Scientist: The target is the C-terminal domain-containing BetI-type transcriptional repressor from unclassified Kocuria, though this chain may be only one domain of it. The binder is a small designed protein.
Target sequence: MQRATDRIVALPSAGDAQQYALDVLMQLLPLDPHRRAELEVNIALVAEAPALPELVTIRNHAYQQLGEGCTRLVELLTGRPRDEHILHQARRLHALIDGLALHLLMQFPSEDSVWAIEILREELARIASETSA
Starting binder sequence: FFFFFSFDVDEIIELLKIAVKKGKKSLVKKVVKLFKKFKKDNPGEVTEEDEEYVKEVEEWLKQ

The two are predicted to dock like this:
């Protein structure tokens, strides 16, 4: 069965948009062995990259893609086009995702991830509520 | 597109070649681990050439 490509979904209510954003961003957390291995490589790239231009290029591409993804999610959550405020919110969300991922990586494998998902859900709700004023 | 924050197979192999060339064994080990997880989840995206190269890298790591 082919995987459906789903760039633009029928735009949901604010609650549906929050769940969509949560589902997308949870894919970036080290919640399975593949995602954990991927995060470990990204961290090693940060540590090794300063002297190796080819590695910097690879890491920066991934960083830029995540930053753009966060911007699009904030636009979706707020219903607003990107401006300085929207970009600031996107940077905050990007930093939060990176921090949550690092903290989850530091946990023993038996420890649950519910706390990180709750923090992420709360931030998405805050973004959706603050910019509608 | 939101879902391309991860490495595809070409990026994994490119990174592996750079890390081997630079002698970064710790990074090489992590990238080989990622390749194996990627192949498990996406077997149709990995070529025989990719697999042969990673096998050579694994032999190099044993030295």
């Amino acid at each position: 069965m082919q995987r459906a490509t789903d760039r633009i979904v029928a735009l949901p209510s604010a609650g549906d948009a929050q769940q969509y954003a949560l589902d997308v961003l949870m894919q970036l957390l080290p919640l399975d062995p593949h995602r954990r291995a991927e995060l470990e490589v990204n961290i090693a790239l940060v540590a090794e990259a300063p002297a190796l231009p080819e590695l910097v290029t690879i890491r920066n591409h991934a960083y830029q893609q995540l930053g753009e993804g966060c911007t699009r999610l904030v636009e979706l959550l707020t219903g607003r086009p990107r401006d300085e405020h929207i970009l600031h919110q996107a940077r905050r969300l990007h930093a939060l995702i990176d921090g949550l991922a690092l903290h989850l990586l530091m946990q023993f494998p038996s420890e649950d991830s519910v706390w990180a998902i709750e923090i992420l859900r709360e931030e998405l709700a805050r973004i959706a509520s603050e910019t509608s004023a | 597109f939101f879902f391309f924050f991860s490495f595809d197979v070409d990026e994994i192999i490119e990174l592996l070649k750079i890390a081997v060339k630079k002698g970064k064994k710790s990074l090489v080990k992590k990238v080989v681990k990622l390749f194996k997880k990627f192949k498990k989840d996406n077997p149709g995206e990995v070529t025989e050439e990719d697999e042969e190269y990673v096998k050579e890298v694994e032999e190099w790591l044993k030295q």
What does the site look like?

Colleague: It is mostly helical. Target residues Leu28, Val41, Leu45, Leu52, Leu55, Ile58 and Leu66 offer greasy surface. Around them sit the acids Glu38, Glu40, Glu48 and Glu54, the bases Arg35 and Arg72, and a Pro33–His34 corner. The binder meets this with a Phe-rich opening loop and two helices. The structures are modelled, and whether each change helps or hurts binding is a computed forecast that no experiment has checked.

Scientist: What happens to binding in the Lys33Ile variant, on helix 2?

Colleague: It likely stays put, so the working design is unchanged. The binder's Lys33 forms a salt bridge with target Glu40. Ile33 cannot, and only grazes Ala37. Presumably that salt bridge adds little overall.

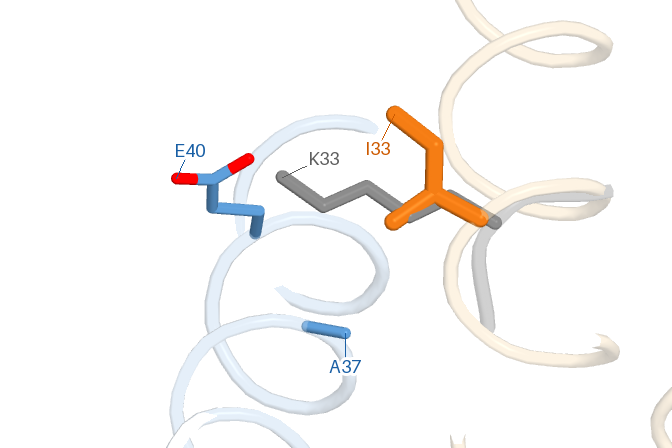
Lys33Ile, with the old side chain in gray, the new one in orange and target residues Ala37 and Glu40 in blue. The close-ups each come from a single predicted structure, whose polar contacts are dashed; the discussion ignores those that don't recur across predictions.

Scientist: Say we engineered Lys24Leu + Leu27Gln into the binder. Gain, loss, or no real change in binding?

Colleague: Loss, and a large one is predicted; the working design stays. Lys24, in the loop between the helices, packs against target Glu48 and Leu52 and pairs its charge with Glu48. Leu27, on helix 2, lightly touches Ala44 and Leu55. The model cannot place either replacement reliably. Losing a positive charge beside Glu48 may hurt, but the two substitutions are not separated.

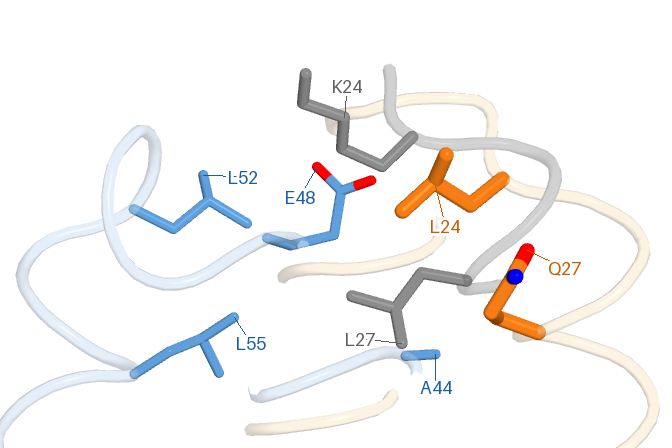
Lys24Leu + Leu27Gln, with target residues Ala44, Glu48, Leu52 and Leu55.

Scientist: Is binding better after Ile18Leu, on helix 1, or not?

Colleague: Not better; it is predicted to be about unchanged, and the working design stays. Both side chains pack on target Glu54 and Leu55. They are similar in size and equally greasy, which probably explains the tie, although the binder's Phe7 loses its packing on Asn42.

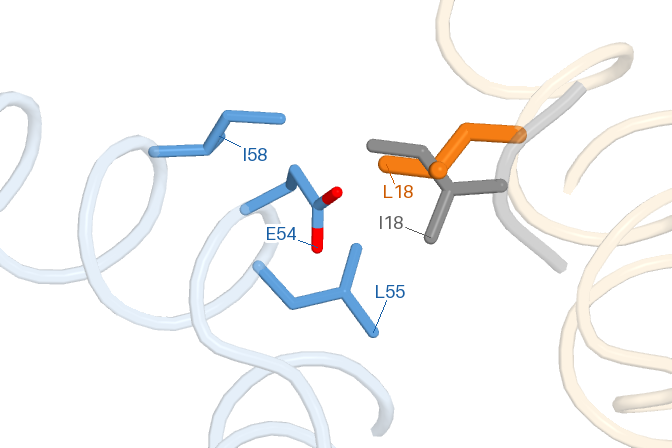
Ile18Leu, with target residues Glu54, Leu55 and Ile58.

Scientist: I hope you don't mind my asking, but does Lys30Ile reduce how well the binder holds onto the target?

Colleague: Yes, the hold is predicted to be plainly reduced, so this is not carried forward. Lys30, on helix 2, packs on target Ala44, while Ile30 has no dependable modelled position. The contacts alone don't say why.

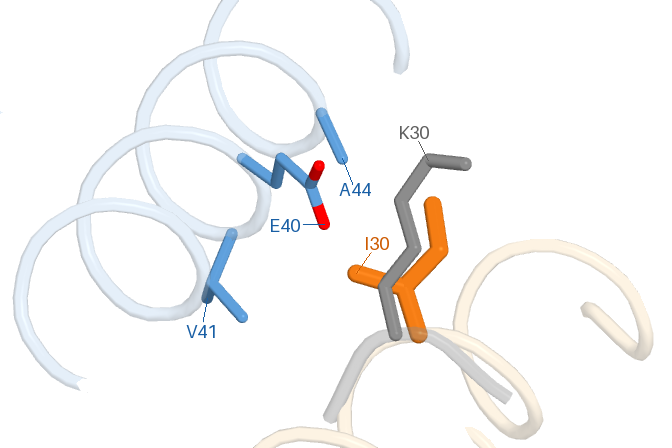
Lys30Ile, with target residues Glu40, Val41 and Ala44.

Scientist: Would you expect Phe4Met + Phe5Tyr + Leu15Arg + Leu34Asp to destabilise the binder–target complex?

Colleague: Yes, the complex is likely destabilised, by a wide margin, and the working design stays. Beforehand, loop residue Phe4 brushes target Gln65 and Phe5 packs on Leu28 and Leu66. Leu15 on helix 1 meets Leu45, and Leu34 on helix 2 covers Ala37, Glu38 and Val41. None of the replacements is placed with confidence. Asp34 would bring negative charge towards Glu38, a plausible problem, but no single substitution can be blamed.

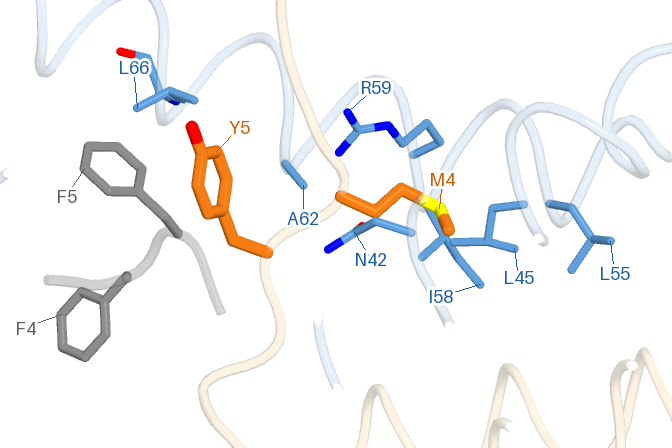
Phe4Met and Phe5Tyr, the variant laid onto the earlier design's pose, with target residues Asn42, Leu45, Leu55, Ile58, Arg59, Ala62 and Leu66.

Scientist: What happens to binding in the Phe2Arg + Ser6Arg variant, both in the opening loop?

Colleague: It likely goes up, and this becomes the working design. Phe2 gives up its packing on target Arg72 and Leu73, and Arg2 finds no lasting partner. Ser6 only grazes Glu38, whereas Arg6 packs on it and forms a salt bridge, despite sitting near the like-charged Arg35. That new charge pairing may help, but the two substitutions arrive together.

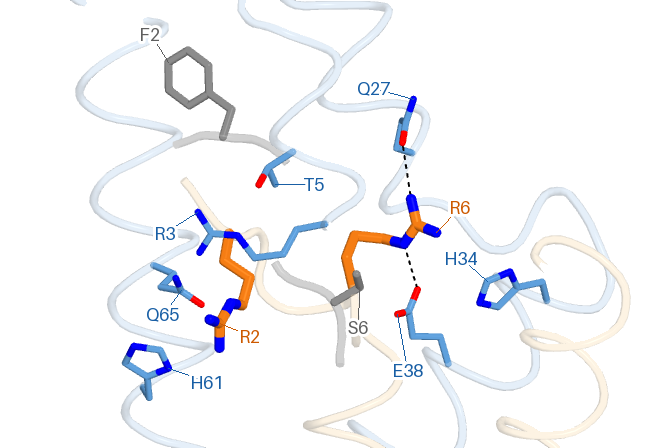
Phe2Arg + Ser6Arg, with target residues Arg3, Thr5, Gln27, His34, Glu38, His61 and Gln65.

Scientist: Say we engineered Phe7Leu into the binder, at the end of the opening loop. Gain, loss, or no real change in binding?

Colleague: Loss, again predicted to be large; the working design stays. Phe7 packs on target Glu38, Val41 and Asn42, and its backbone hydrogen-bonds to Glu38. Leu7 keeps the backbone bond but loses the packing. The smaller side chain probably fills the spot poorly.

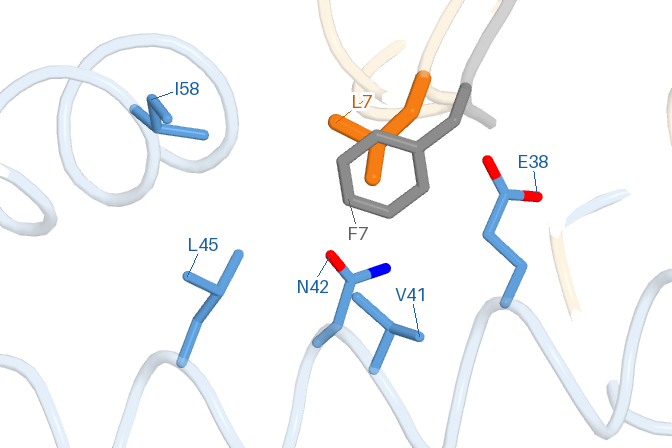
Phe7Leu, with target residues Glu38, Val41, Asn42, Leu45 and Ile58.

Scientist: Is binding better after Phe7Lys, or not?

Colleague: Not. It's predicted to be far worse, and it is set aside. Lys7 loses both the packing and the backbone bond, and the whole pose shifts. The binder's Leu27 gains Leu55 and Lys37 gains Ala37, but Phe5 loses Asn42 and Asp41 its hydrogen bond to His34. A charged chain is likely a poor substitute for an aromatic ring here.

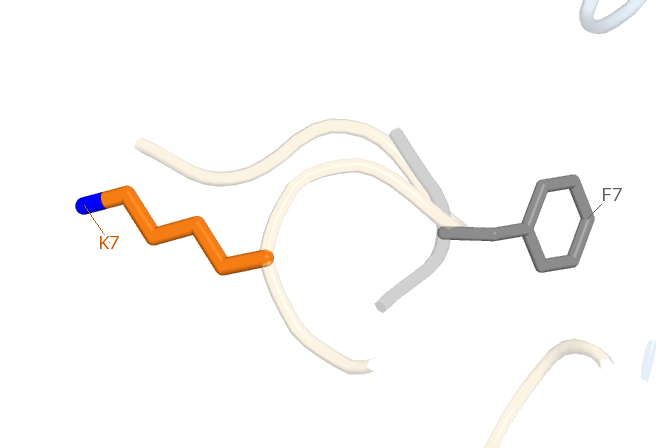
Phe7Lys, with the old binder laid onto the new pose and no target residue close enough to be drawn.

Scientist: I hope you don't mind my asking, but does Lys22His, on helix 1, reduce how well the binder holds onto the target?

Colleague: No, the hold is predicted to become firmer, and this is the new working design. Lys22 packs on target Leu52 and has a salt bridge with Glu54. His22 keeps the packing and exchanges the salt bridge for a hydrogen bond. Elsewhere, the binder's Leu27 gains Leu55 and its Glu45 pairs with Arg3. Histidine may suit a spot that is part greasy, part acidic.

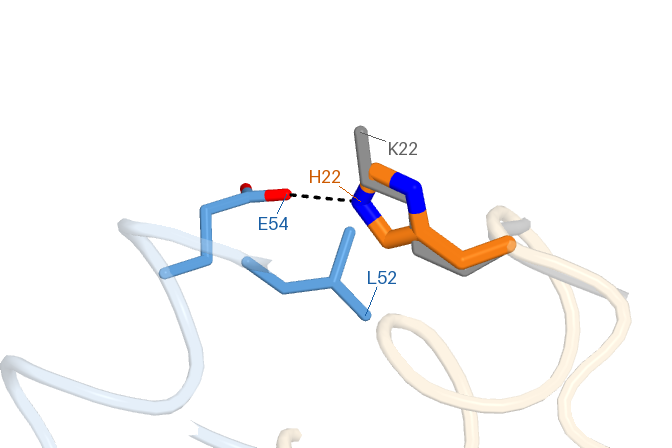
Lys22His, with target residues Leu52 and Glu54.

Scientist: Would you expect Phe7Leu, now on this newer background, to destabilise the binder–target complex?

Colleague: Yes, the complex is likely destabilised, plainly, so the working design stays. The backbone bond to target Glu38 survives, but the ring's packing on Glu38 and Val41 goes. Lost bulk is again the likely reason.

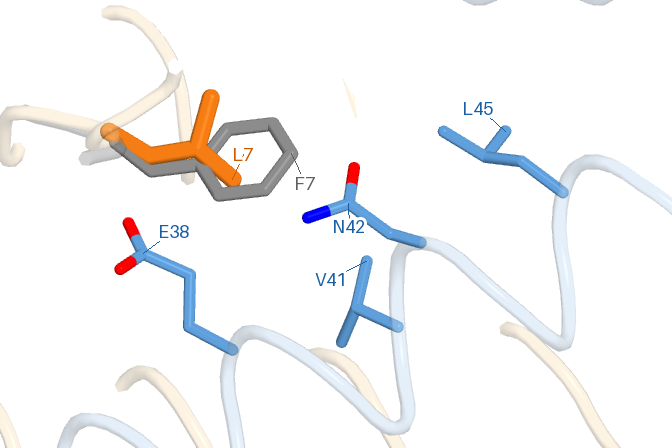
Phe7Leu on the newer background, with target residues Glu38, Val41, Asn42 and Leu45.

Scientist: What happens to binding in the Arg6Gly variant?

Colleague: It likely stays put, and the working design is kept. Arg6 packs on target Gln27 and Glu38 and has the salt bridge with Glu38; Gly6 just grazes Glu38. The binder's Glu45 also loses Arg3. Perhaps nearby Arg35 offsets much of what Arg6 earns, which leaves the earlier gain with Phe2Arg + Ser6Arg not fully explained.

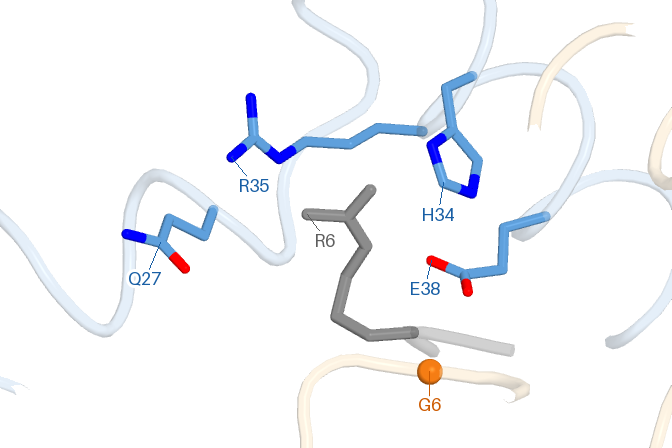
Arg6Gly, with target residues Gln27, His34, Arg35 and Glu38.

Scientist: Say we engineered Arg2Pro + Phe3Trp + Leu15Asn + Phe38Trp into the binder. Gain, loss, or no real change in binding?

Colleague: Loss, a large one by prediction; the working design stays. Arg2 had only a light touch on target Gln65, and Pro2 has nothing steady. Trp3 loses Phe3's packing on Val24, Leu66 and Gly69. Asn15 only skims Leu45, where Leu15 packs, and Ile58. Trp38, on helix 2, still packs on His34. Polar Asn15 looks ill-suited to greasy neighbours, but the four changes can't be untangled.

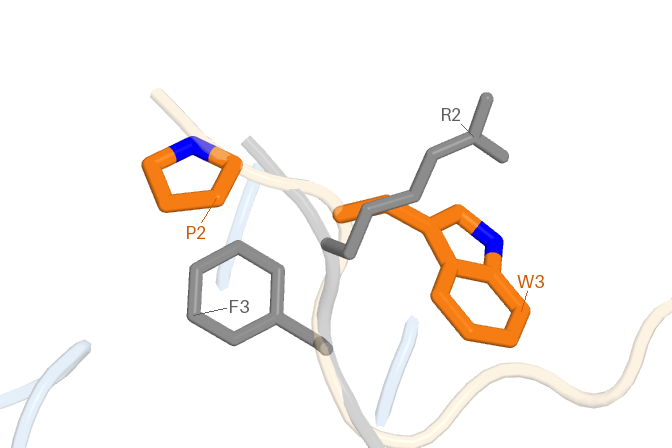
Arg2Pro and Phe3Trp, with the old binder laid onto the new pose and no target residue close enough to be drawn.

Scientist: Is binding better after Lys37Tyr, on helix 2, or not?

Colleague: Better, yes, by prediction, and it becomes the working design. Lys37 and Tyr37 both pack on target Pro33 and His34, and an aromatic ring probably suits that pair better. The opening loop also rearranges: Phe4 picks up Val24, Leu25 and Leu66, while Phe3 leaves Val24 and Phe5 leaves Leu28 and Leu66.

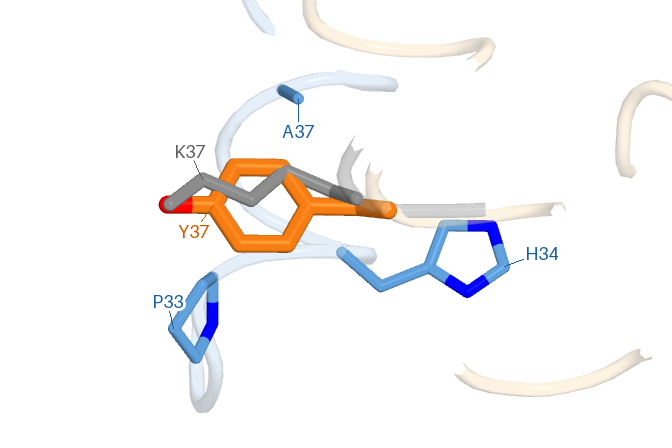
Lys37Tyr, with target residues Pro33, His34 and Ala37.

Scientist: I hope you don't mind my asking, but does Phe3Asn reduce how well the binder holds onto the target?

Colleague: No, the hold is predicted to be about unaffected, and the working design stays. Phe3 packs on target Arg72; Asn3 has no steady contact. Phe4 swaps Val24, Leu25 and Leu73 for Gln65, while Phe5 returns to Leu28 and Leu66. Those shifts may balance out.

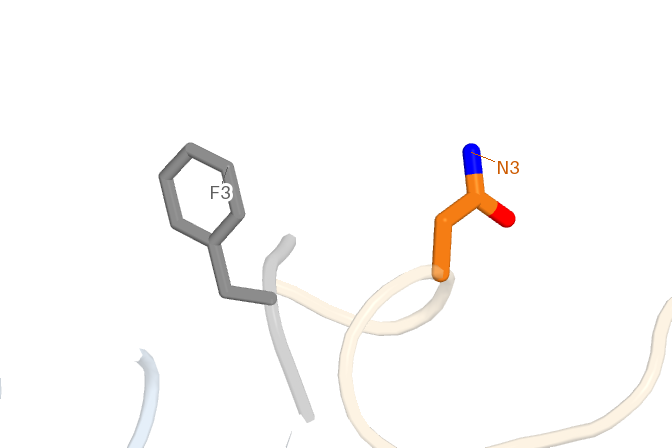
Phe3Asn, with the old binder laid onto the new pose and no target residue close enough to be drawn.

Scientist: Would you expect Phe5Leu + Phe7Leu to destabilise the binder–target complex?

Colleague: Yes, the complex is likely destabilised, plainly, and the pair is dropped. Leu5 keeps Phe5's packing on target Ala62 and adds Gln65. Leu7 retains the backbone bond to Glu38 but loses the packing on Glu38 and Val41, as in the single Phe7Leu variants. That loss is the likelier cause, though Phe5Leu is not tested alone. The pose also shifts, and Phe4 loses Val24, Leu25 and Leu73.

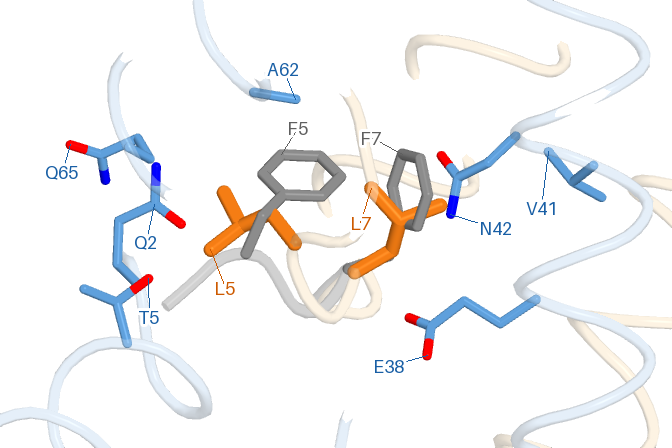
Phe5Leu + Phe7Leu, with target residues Gln2, Thr5, Glu38, Val41, Asn42, Ala62 and Gln65.

Scientist: What happens to binding in the Arg6His variant?

Colleague: It likely stays put, and Arg6 remains. Arg6 hydrogen-bonds to target Gln27 and has its salt bridge with Glu38. His6 packs on Gln27, Arg35 and Glu38 and hydrogen-bonds to the last two. One set of polar contacts seems to stand in for the other.

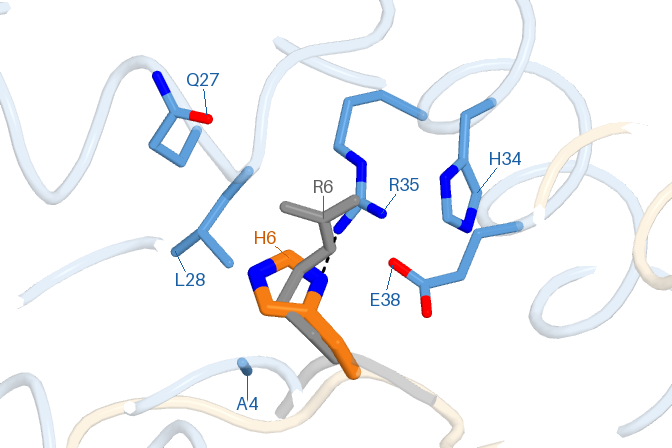
Arg6His, with target residues Ala4, Gln27, Leu28, His34, Arg35 and Glu38.

Scientist: Say we engineered Leu15Ile + Lys30Ser into the binder. Gain, loss, or no real change in binding?

Colleague: No real change is predicted, so the working design stays. Ile15 keeps target Leu45 and adds Ile58, a like-for-like greasy exchange. Ser30 gives up Ala44 for a faint touch on Val41. Phe7 gains Leu45, but Phe4 loses Leu25 and Leu66, and Leu27 loses Leu55.

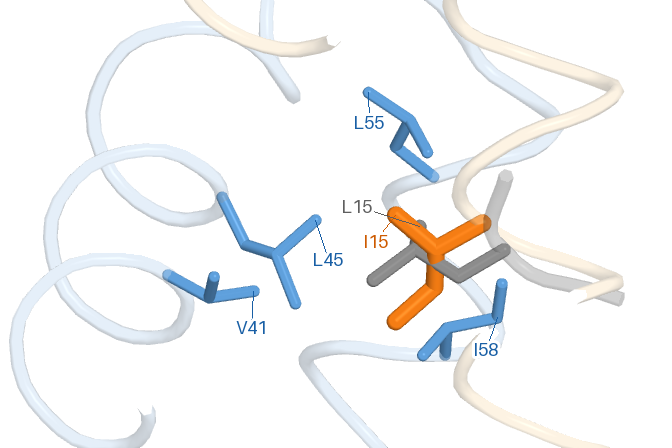
Leu15Ile, with target residues Val41, Leu45, Leu55 and Ile58.

Scientist: Is binding better after Phe3Tyr + Ile18Tyr + Leu27Tyr + Phe38Tyr, or not?

Colleague: Not. It's predicted to be plainly worse, and the working design stays. Yet contacts are gained: Tyr3 packs on target Glu68, Gly69 and Arg72 and hydrogen-bonds to Arg72, and Tyr27's side chain bonds to the backbone of Val41. Tyr18 trades Leu55 for Ile58, and Tyr38 stays on His34. These contacts don't explain the loss.

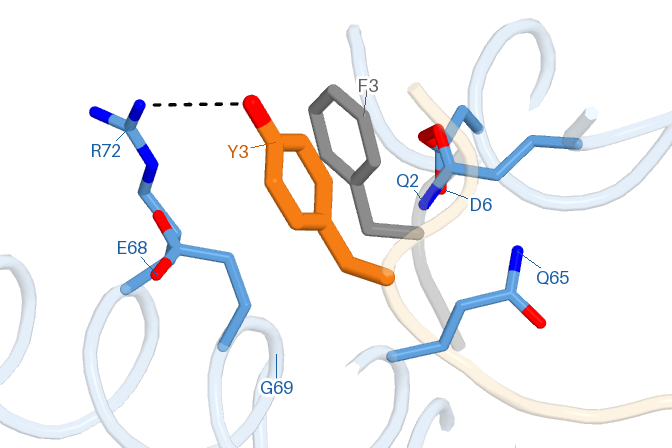
Phe3Tyr, with target residues Gln2, Asp6, Gln65, Glu68, Gly69 and Arg72.

Scientist: I hope you don't mind my asking, but does Phe1Ser + Phe3Asn + Phe5Leu + Leu15Ile reduce how well the binder holds onto the target?

Colleague: No, the hold is predicted to become firmer, and this becomes the working design. Phe1 and Phe3 only touch target Arg72, Phe1 faintly, and their polar replacements have no steady contact. Leu5 leaves Ala62 for Leu28 and Leu66, and Ile15 holds Leu45 and adds Ile58. The pose shifts, with Arg6 now on Gln27 and Arg35. Greasy contact at positions 5 and 15 may help, but the credit belongs to the set.

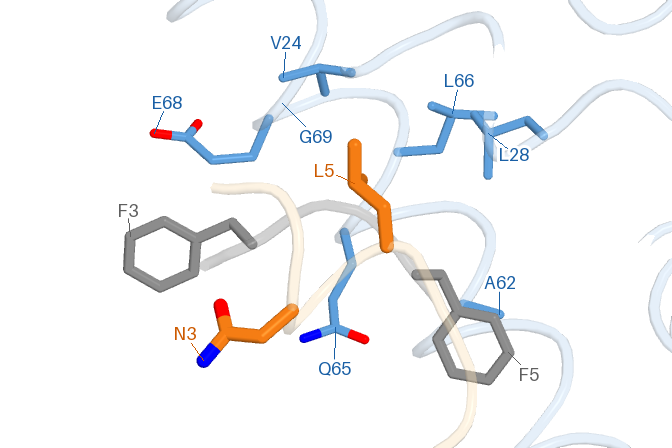
Phe3Asn and Phe5Leu, with target residues Val24, Leu28, Ala62, Gln65, Leu66, Glu68 and Gly69.

Scientist: So where does the working design end up?

Colleague: That last variant is the best overall, and is predicted to bind far better than the start.
Final binder sequence: SRNFLRFDVDEIIEILKIAVKHGKKSLVKKVVKLFKYFKKDNPGEVTEEDEEYVKEVEEWLKQ

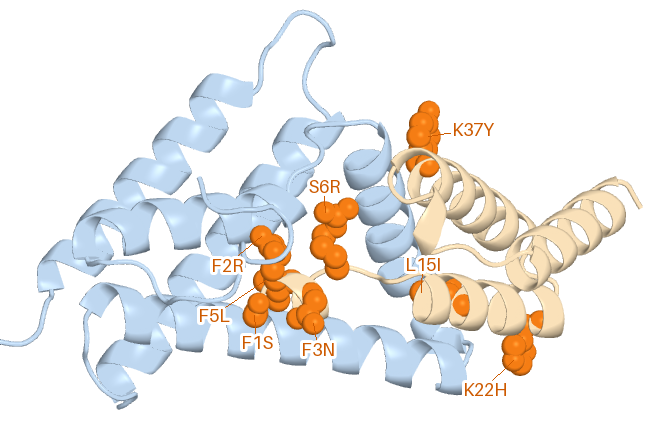
The whole final complex, with the target in pale blue, the binder in pale orange and the side chains that differ from the start as orange spheres.

Scientist: What does this target want from a binder?

Colleague: The predictions most clearly favor Phe at binder position 7, against target Glu38 and Asn42; Leu and Lys both fare worse there. They favor Tyr37 over Lys on Pro33 and His34, and His22 over Lys beside Leu52 and Glu54.

Greasy side chains suit position 5, facing Leu28 and Leu66, position 15, facing Leu45 and Ile58, and position 34, facing Ala37 and Val41. At position 18, Ile and Leu do equally well. Lys24 is worth keeping opposite Glu48, though the evidence comes from a paired change.

Some positions are forgiving. Arg6 can become Gly or His, Lys33 can become Ile, and Phe3 can become Asn with little predicted change. Lys30 is less clear: Ile hurts, while Ser is tolerated alongside Leu15Ile.

What to avoid is shrinking or charging position 7. It also looks unwise to put polar or charged groups at 15 or 34, though those appear only within larger losing sets. And extra contacts are no guarantee, as the four-tyrosine variant shows.